User: My target is an AMP-binding enzyme from Actinomycetes, possibly a single domain: MRLVDRIKDLIKSGGEWISSVQLEAAILTHPDVEQVVVVARDDPRWVERPVAFVVLREHAAVTAEQLREHAAQQVASWWLPDEFVLVDAIPTTGTGKASKEALRRSLRSA

My starting design is a 93-residue minibinder: GDEEIKAAKKEFKKKLAKAKKKFKKKGNPKGMVLVPFFSMILEALDDDDDDDVDVDDVDVDDDEDDEEEIKNLQKEGSKFMDFILAKLEEESQ

Co-folded model of the target and the binder:
């Protein structure tokens, strides 16, 4: 595995490298979370900041604030996503995998 | 080129091993999330060189703040990443 392949999953925020994969894993430990994808959003101060898109399990009642509190117990404070966006589904690519590019595009059009 | 990358990798492996020992002894769960992250980065450098890191000579200091220790590992790991990426880009040109 080459280092350049690993960089695809990294976010550089304020000069610090953050792992989207480990953020996703930390958020997934919450029992109400069905799926999560973390992407970078452009930020005028930090260059990039993480944003989490979360699909909740059926009948879940957890809020974005509660998900943030859960993640805060598992990762350093500067790793915490700026926003937890609750969505019905994560867009997929032609191969059926989660599309981080589609999610990044949705943040630019907001 | 290659000698600088090899030296930087060895030095960072030592820092990572020292941090791992500190986080394990103090029970620092957030630090124990960072260690596998940077271990994965070291593995991704596609280098099978044996590293002679002796954790027995690592001095553990209990008076440092947990948050500061996590910050220090993150900063050292980010410096290492920036250095390696810059050197790899140099070699590709």
């Amino acid at each position: 595995m080459r280092l350049v392949d690993r960089i695809k999953d990294l976010i550089k925020s304020g000069g610090e490298w953050i792992s989207s994969v480990q953020l996703e894993a930390a958020i997934l430990t919450h029992p109400d979370v069905e799926q999560v994808v973390v992407v970078a959003r452009d930020d005028p101060r930090w260059v990039e900041r993480p944003v989490a898109f979360v699909v909740l399990r059926e009948h879940a009642a957890v809020t974005a604030e509660q998900l943030r509190e859960h993640a805060a117990q598992q990762v350093a404070s500067w790793w915490l996503p700026d926003e937890f966006v609750l969505v019905d589904a994560i867009p997929t690519t032609g191969t059926g995998k989660a599309s981080k590019e589609a999610l990044r595009r949705s943040l630019r059009s907001a | 080129g290659d000698e600088e990358i090899k030296a930087a990798k060895k030095e960072f492996k030592k820092k990572l091993a020292k941090a791992k020992k500190k986080f394990k002894k103090k029970g620092n769960p957030k630090g124990m999330v960072l260690v596998p992250f940077f271990s994965m980065i070291l593995e991704a450098l596609d280098d099978d060189d044996d590293d002679d890191v002796d954790v027995d000579d690592v001095d553990v200091d209990d008076d440092e703040d947990d948050e500061e220790e996590i910050k220090n590992l993150q900063k050292e790991g980010s410096k290492f990443m920036d250095f390696i990426l810059a050197k790899l880009e140099e070699e590709s040109q």

Where do they meet?

Reply: Binder helices 2 and 3 cover a hydrophobic surface including target L3, I7, L10, W17, W78 and W79, alongside charged K12 and E16. All structures and binding outcomes here are predictions, with no experimental measurements behind them. Each variant changes the best binder so far, called the template.

User: In helix 3, Q74 touches target E16 and hydrogen-bonds to W78, W79 and the W17 backbone, while M81 rests against target W17. Does Q74Y with M81I bind more tightly than the start?

Reply: No, predicted binding is weaker, with no reliable placement of the binder. Tyrosine may disrupt glutamine's hydrogen bonds, though neither change is isolated.

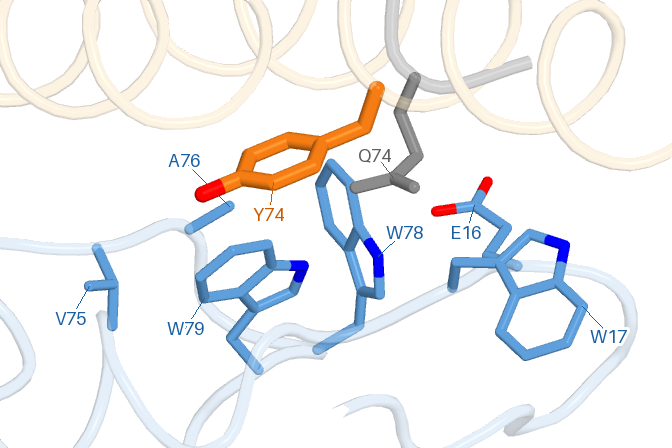
Q74Y beside target E16, W17, W78 and W79, with the old side chain gray, the new orange and target residues blue. The close-ups each come from a single predicted structure, whose polar contacts are dashed; some don't hold up in repeat predictions, and the text doesn't count them.

User: L88, late in helix 3, grazes target L3. Does L88E affect binding?

Reply: It seems to: predicted binding improves greatly, making this the template. E88 lies against target R2 and L3 and hydrogen-bonds to the L3 and V4 backbone. Its carboxylate probably caps exposed amides at the start of that target helix, which leucine cannot do.

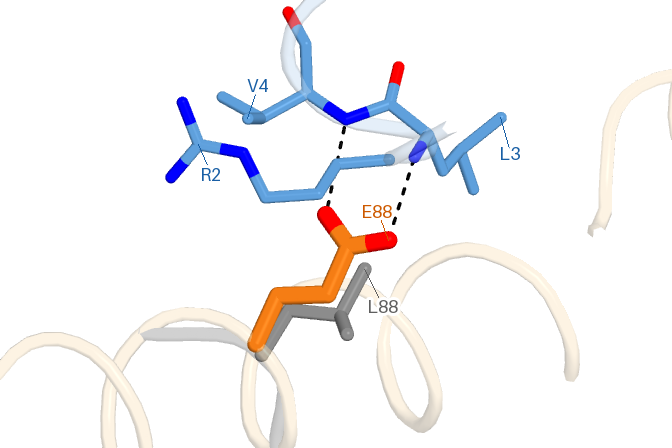
L88E beside target R2, L3 and V4.

User: K71 in helix 3 leans on target W78, one of Q74's hydrogen-bond partners. Does K71R with Q74K bind more poorly, as my colleague thinks?

Reply: Yes, much more poorly in the prediction, and the pose is uncertain. Lysine cannot accept hydrogen bonds as glutamine does, which may contribute.

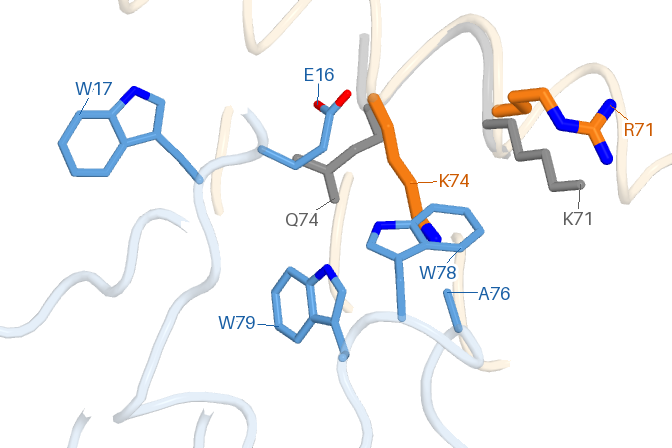
Q74K and K71R overlaid on the template's pose, near target W17, W78 and W79.

User: I41 in helix 2 touches target L3; L85 in helix 3 touches target L3, V4, I7 and W17. Does I41V with L85I bind more tightly?

Reply: No, modelled binding is weaker. V41 retains target L3, but I85 loses target I7. Shortening one side chain and rebranching the other may loosen the hydrophobic fit.

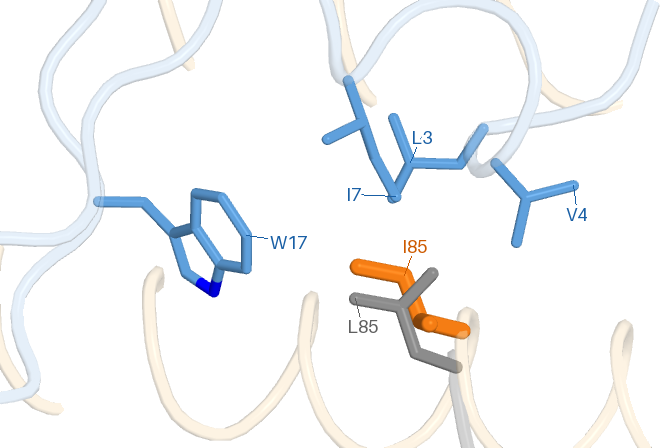
L85I beside target L3, V4, I7 and W17.

User: P29 in helix 2 brushes target Q73 and Q74; S78 in helix 3 hydrogen-bonds to target E16 and the W17 backbone. Tell me whether P29V with S78Q affects binding.

Reply: Predicted binding weakens sharply. Q78 bonds to the target G15 and W17 backbone but loses E16, and binder Q74 loses its bonds to target W78 and W79. The longer side chain may disturb its neighbor, although P29V could also contribute.

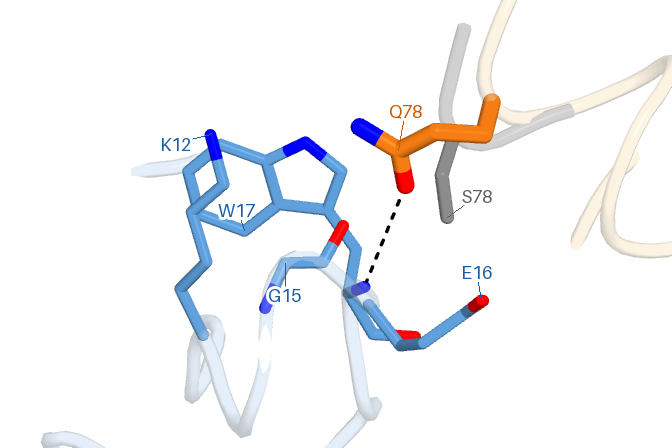
S78Q beside target G15, E16 and W17.

User: K30 in helix 2 hydrogen-bonds to the target A72 backbone and contacts Q73 and V75. My colleague expects K30A to bind more poorly. Do you agree?

Reply: Yes, computed binding is far weaker, without a dependable pose. Lysine probably anchors a backbone carbonyl near that target helix's end, beyond alanine's reach.

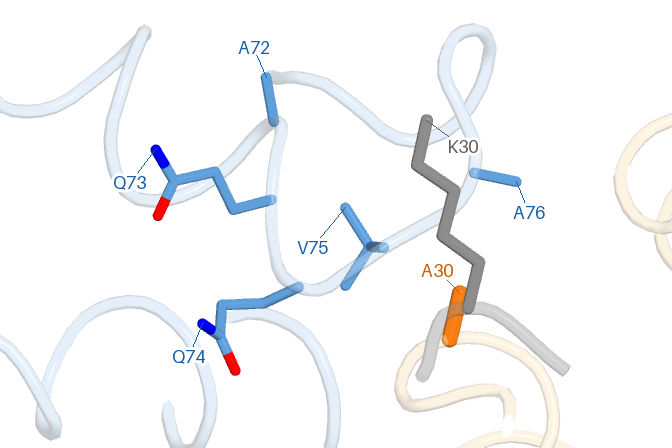
K30A beside target A72, Q73 and V75.

User: Loop residue D46 has no lasting target contact, while S78 bonds to target E16 and W17. Does D46Y with S78H bind more tightly?

Reply: No, predicted binding is much weaker, and the placement is unresolved. Histidine's ring may fit poorly against the target strand, but its effect isn't isolated.

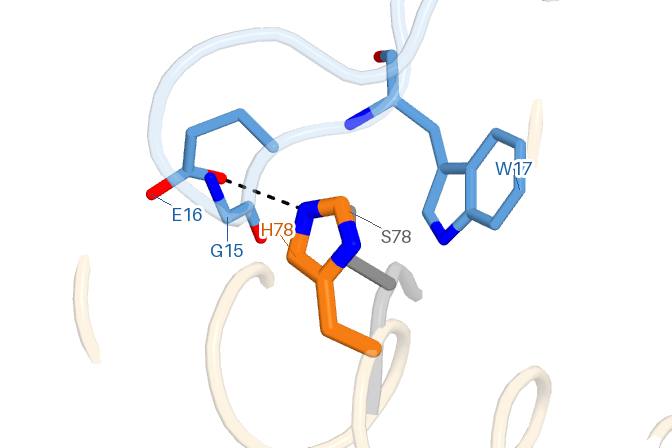
S78H beside target G15, E16 and W17.

User: E67 in helix 3 skims target S77 and W78; M81 contacts target L3 and W17. Does E67A with M81S affect binding?

Reply: It seems to: modelled binding drops steeply, leaving no trustworthy pose. One plausible cause is that small, polar serine leaves those hydrophobic residues uncovered.

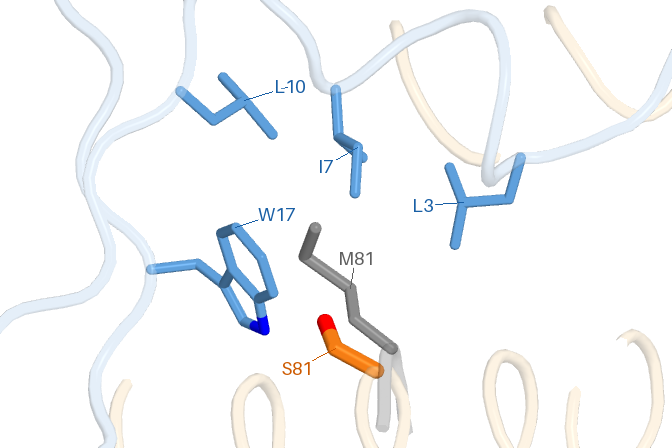
M81S overlaid on the template's pose, near target L3 and W17.

User: My colleague thinks D46K, at that loop position without steady contacts, weakens binding. Is that true?

Reply: No, predicted binding is comparable, so the template stays. K46 also finds no lasting partner, probably explaining why reversing the charge matters little.

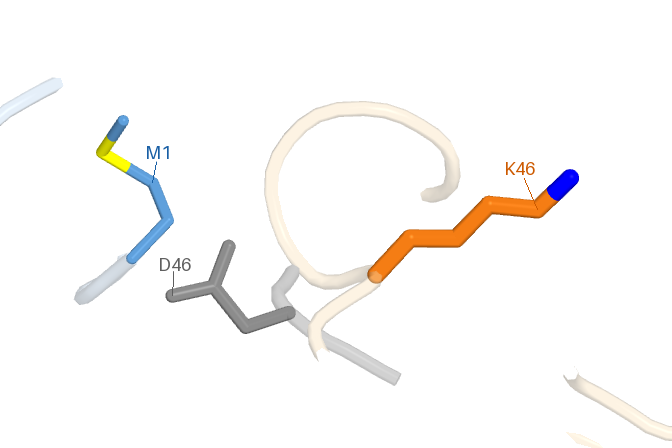
D46K with target M1.

User: F37 in helix 2 nestles among target L10, W17, S19 and W79. Does F37Y bind more tightly?

Reply: No, computed binding is far weaker. Y37 keeps most contacts and adds target Q22, but exchanges packing against W17 for a bond to its backbone. Burying the hydroxyl may cost more than that bond repays.

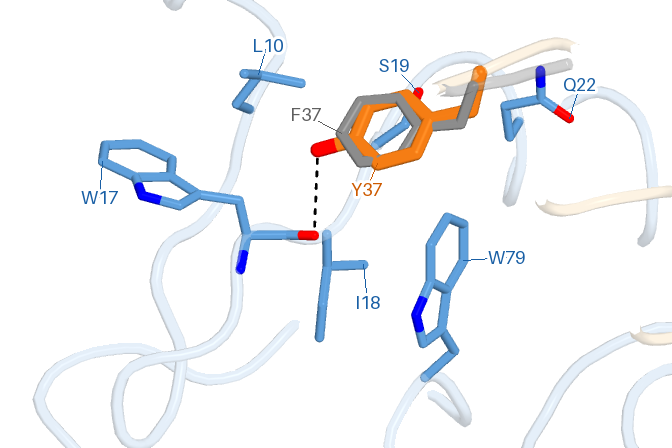
F37Y beside target L10, W17, Q22 and W79.

User: A44 in helix 2 touches target R6, and Q74 bonds to target W17, W78 and W79. Tell me whether A44Y with Q74H affects binding.

Reply: Predicted binding weakens greatly. Y44 contacts target L3 and R6, while H74 still touches target W79 but loses that hydrogen bond. The missing bond or tyrosine's bulk could be responsible.

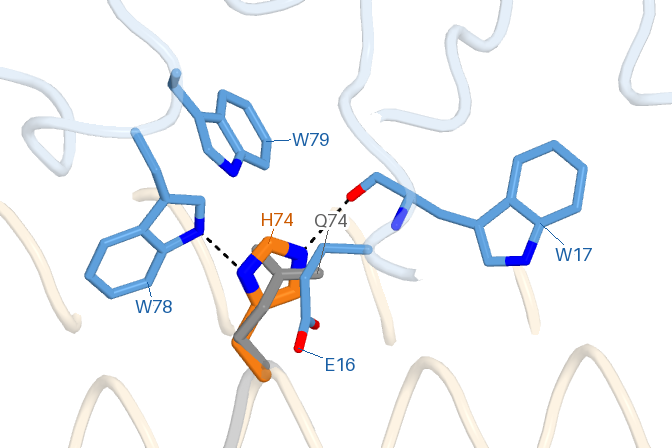
Q74H beside target W17, W78 and W79.

User: F37L replaces the ring against target L10, W17, S19 and W79. Is my colleague justified in expecting poorer binding?

Reply: Yes, modelled binding is much poorer, with no settled pose. Leucine is hydrophobic too, so the ring's size and flatness probably matter.

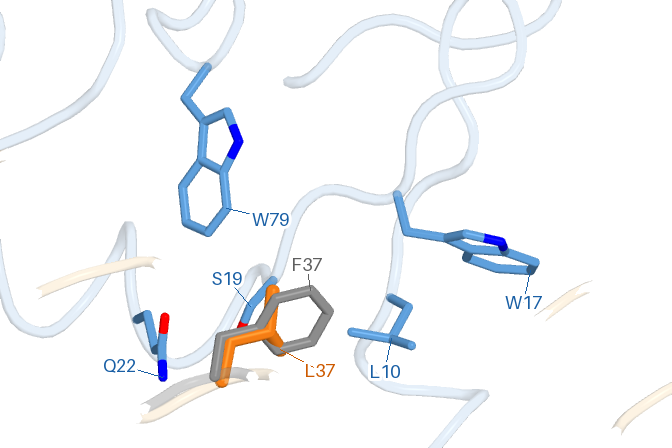
F37L beside target L10, W17, S19 and W79.

User: K71 rests on target W78. Does K71W bind more tightly?

Reply: No, predicted binding is essentially unchanged, and the template stays. W71 keeps target W78 and adds E16, but the extra surface apparently offers little.

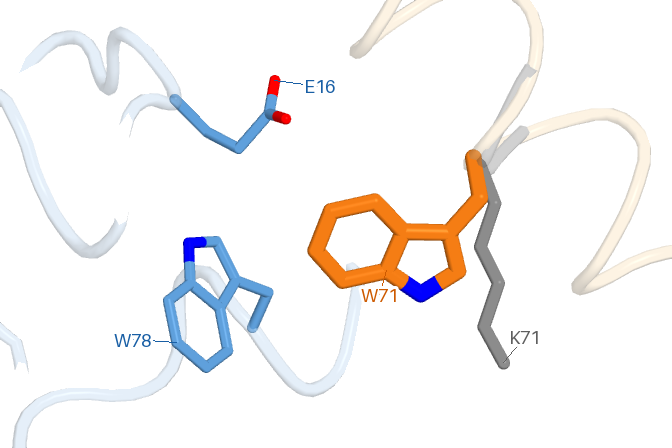
K71W beside target E16 and W78.

User: I70 in helix 3 touches target W78, and S78 bonds to target E16 and W17. Does I70E with S78N affect binding?

Reply: It seems to: predicted binding improves, and both changes enter the template. E70 still touches target W78. N78 keeps serine's partners, adds a bond to the target G15 backbone and lies against W17. Asparagine, shorter than glutamine, may suit this gap, though I70E could share the credit.

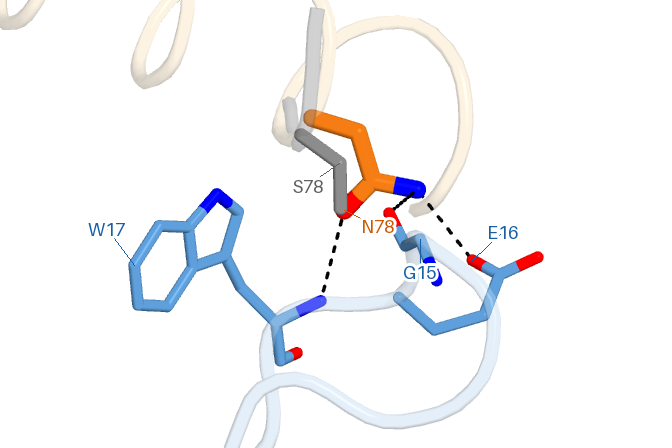
S78N beside target G15, E16 and W17.

User: F37 now contacts target L10, W17, S19, Q22 and W79; E70 contacts target W78. Does F37R with E70D bind more poorly, as my colleague suspects?

Reply: Yes, computed binding is far weaker, with no reliable arrangement. Placing arginine's charge in a largely hydrophobic pocket is the likelier problem.

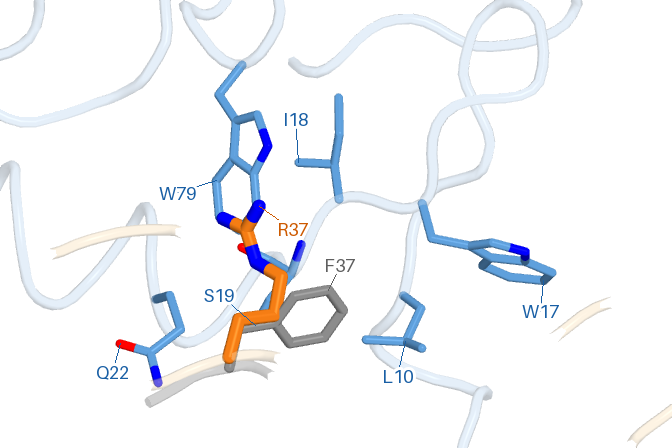
F37R overlaid on the template's pose, near target L10, W17 and W79.

User: E70 and K71 both lean on target W78. Does E70D with K71A bind more tightly?

Reply: No, predicted binding is weaker. Both shorter residues still touch target W78, so the contacts don't explain the decline.

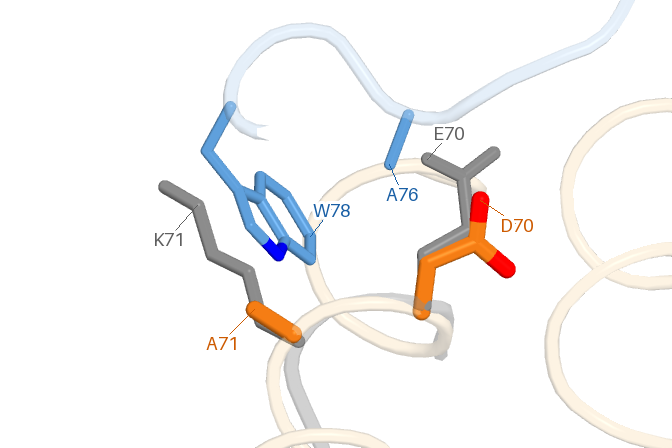
E70D and K71A beside target A76 and W78.

User: K30 bonds to the target A72 backbone, and E67 now bonds to target S77. Tell me whether K30R with E67D affects binding.

Reply: Modelled binding weakens sharply, and the pose becomes uncertain. Both charges are preserved, suggesting that reach or shape matters at one or both positions.

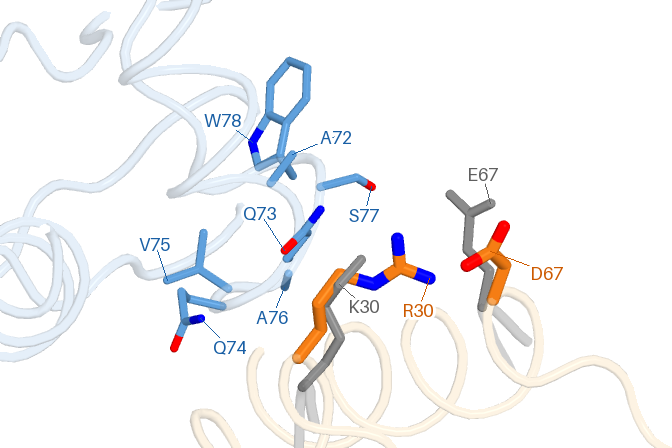
K30R and E67D beside target A72, Q73, V75 and S77.

User: P36 in helix 2 grazes target Q22; M81 touches target L3 and W17. My colleague expects P36N with M81I to bind more poorly. Your opinion?

Reply: It is predicted to bind more strongly and becomes the template. N36 still only grazes target Q22, and I81 keeps target W17 but loses L3. Binder E67 and E70 also lose contacts, so the contacts don't explain the gain. Removing proline might steady helix 2, but neither change is isolated.

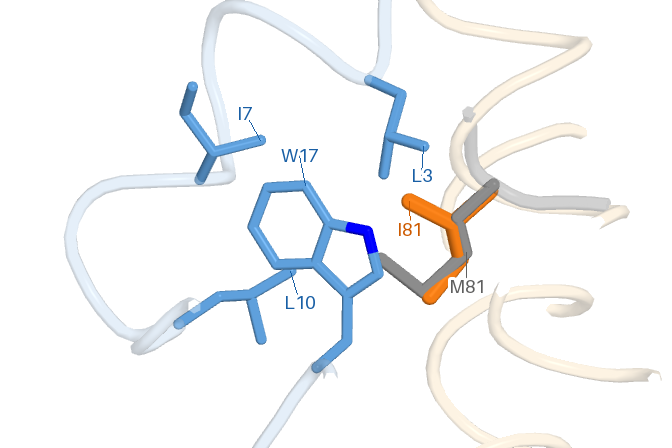
M81I beside target L3, I7, L10 and W17.

User: K71 still contacts target W78. Does K71R alone bind more tightly?

Reply: No, predicted binding is essentially unchanged, so the template stays. R71 keeps that contact, suggesting Q74K drove the earlier paired loss.

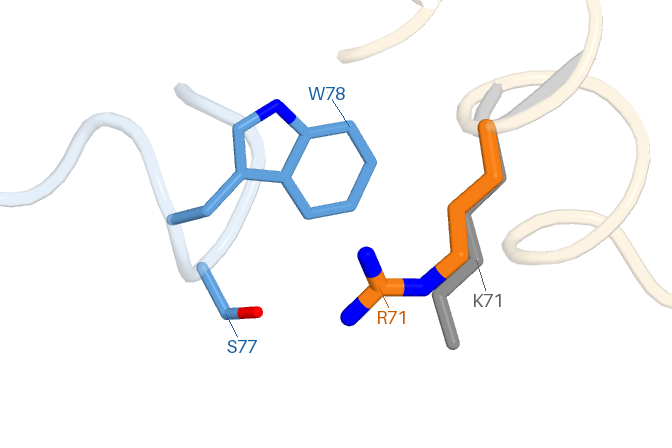
K71R beside target S77 and W78.

User: Which design is best overall?

Reply: The one carrying P36N, I70E, S78N, M81I and L88E, predicted to bind far better than the start, with a confidently modelled interface: GDEEIKAAKKEFKKKLAKAKKKFKKKGNPKGMVLVNFFSMILEALDDDDDDDVDVDDVDVDDDEDDEEEEKNLQKEGNKFIDFILAKEEEESQ

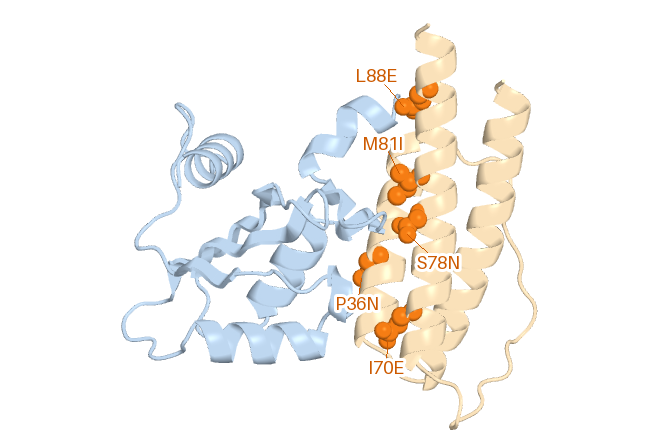
The final complex, with the target pale blue, the binder pale orange and changed side chains as orange spheres.

User: What does this target want from a binder?

Reply: The predictions favor hydrophobic packing combined with hydrogen bonds to the target's backbone. Binder F37 supplies an unsubstituted aromatic ring among target L10, W17 and W79. Nonpolar V33 and L34 cover target W79, while I41, I81, I84 and L85 cover the patch around target L3 and W17.

For backbone bonds, they favor lysine at 30, glutamine at 74, a compact polar residue such as asparagine at 78, and glutamate at 88, the clearest single gain. Binder D82 keeps a salt bridge to target K12, though no variant tests it.

Position 46 tolerates lysine, and 71 tolerates arginine or tryptophan. The predictions disfavor replacing F37, even conservatively, or truncating K30. Paired changes also caution, less decisively, against replacing Q74, putting glutamine or histidine at 78, putting serine at 81, reshaping 41 and 85, or shortening 70 and 71.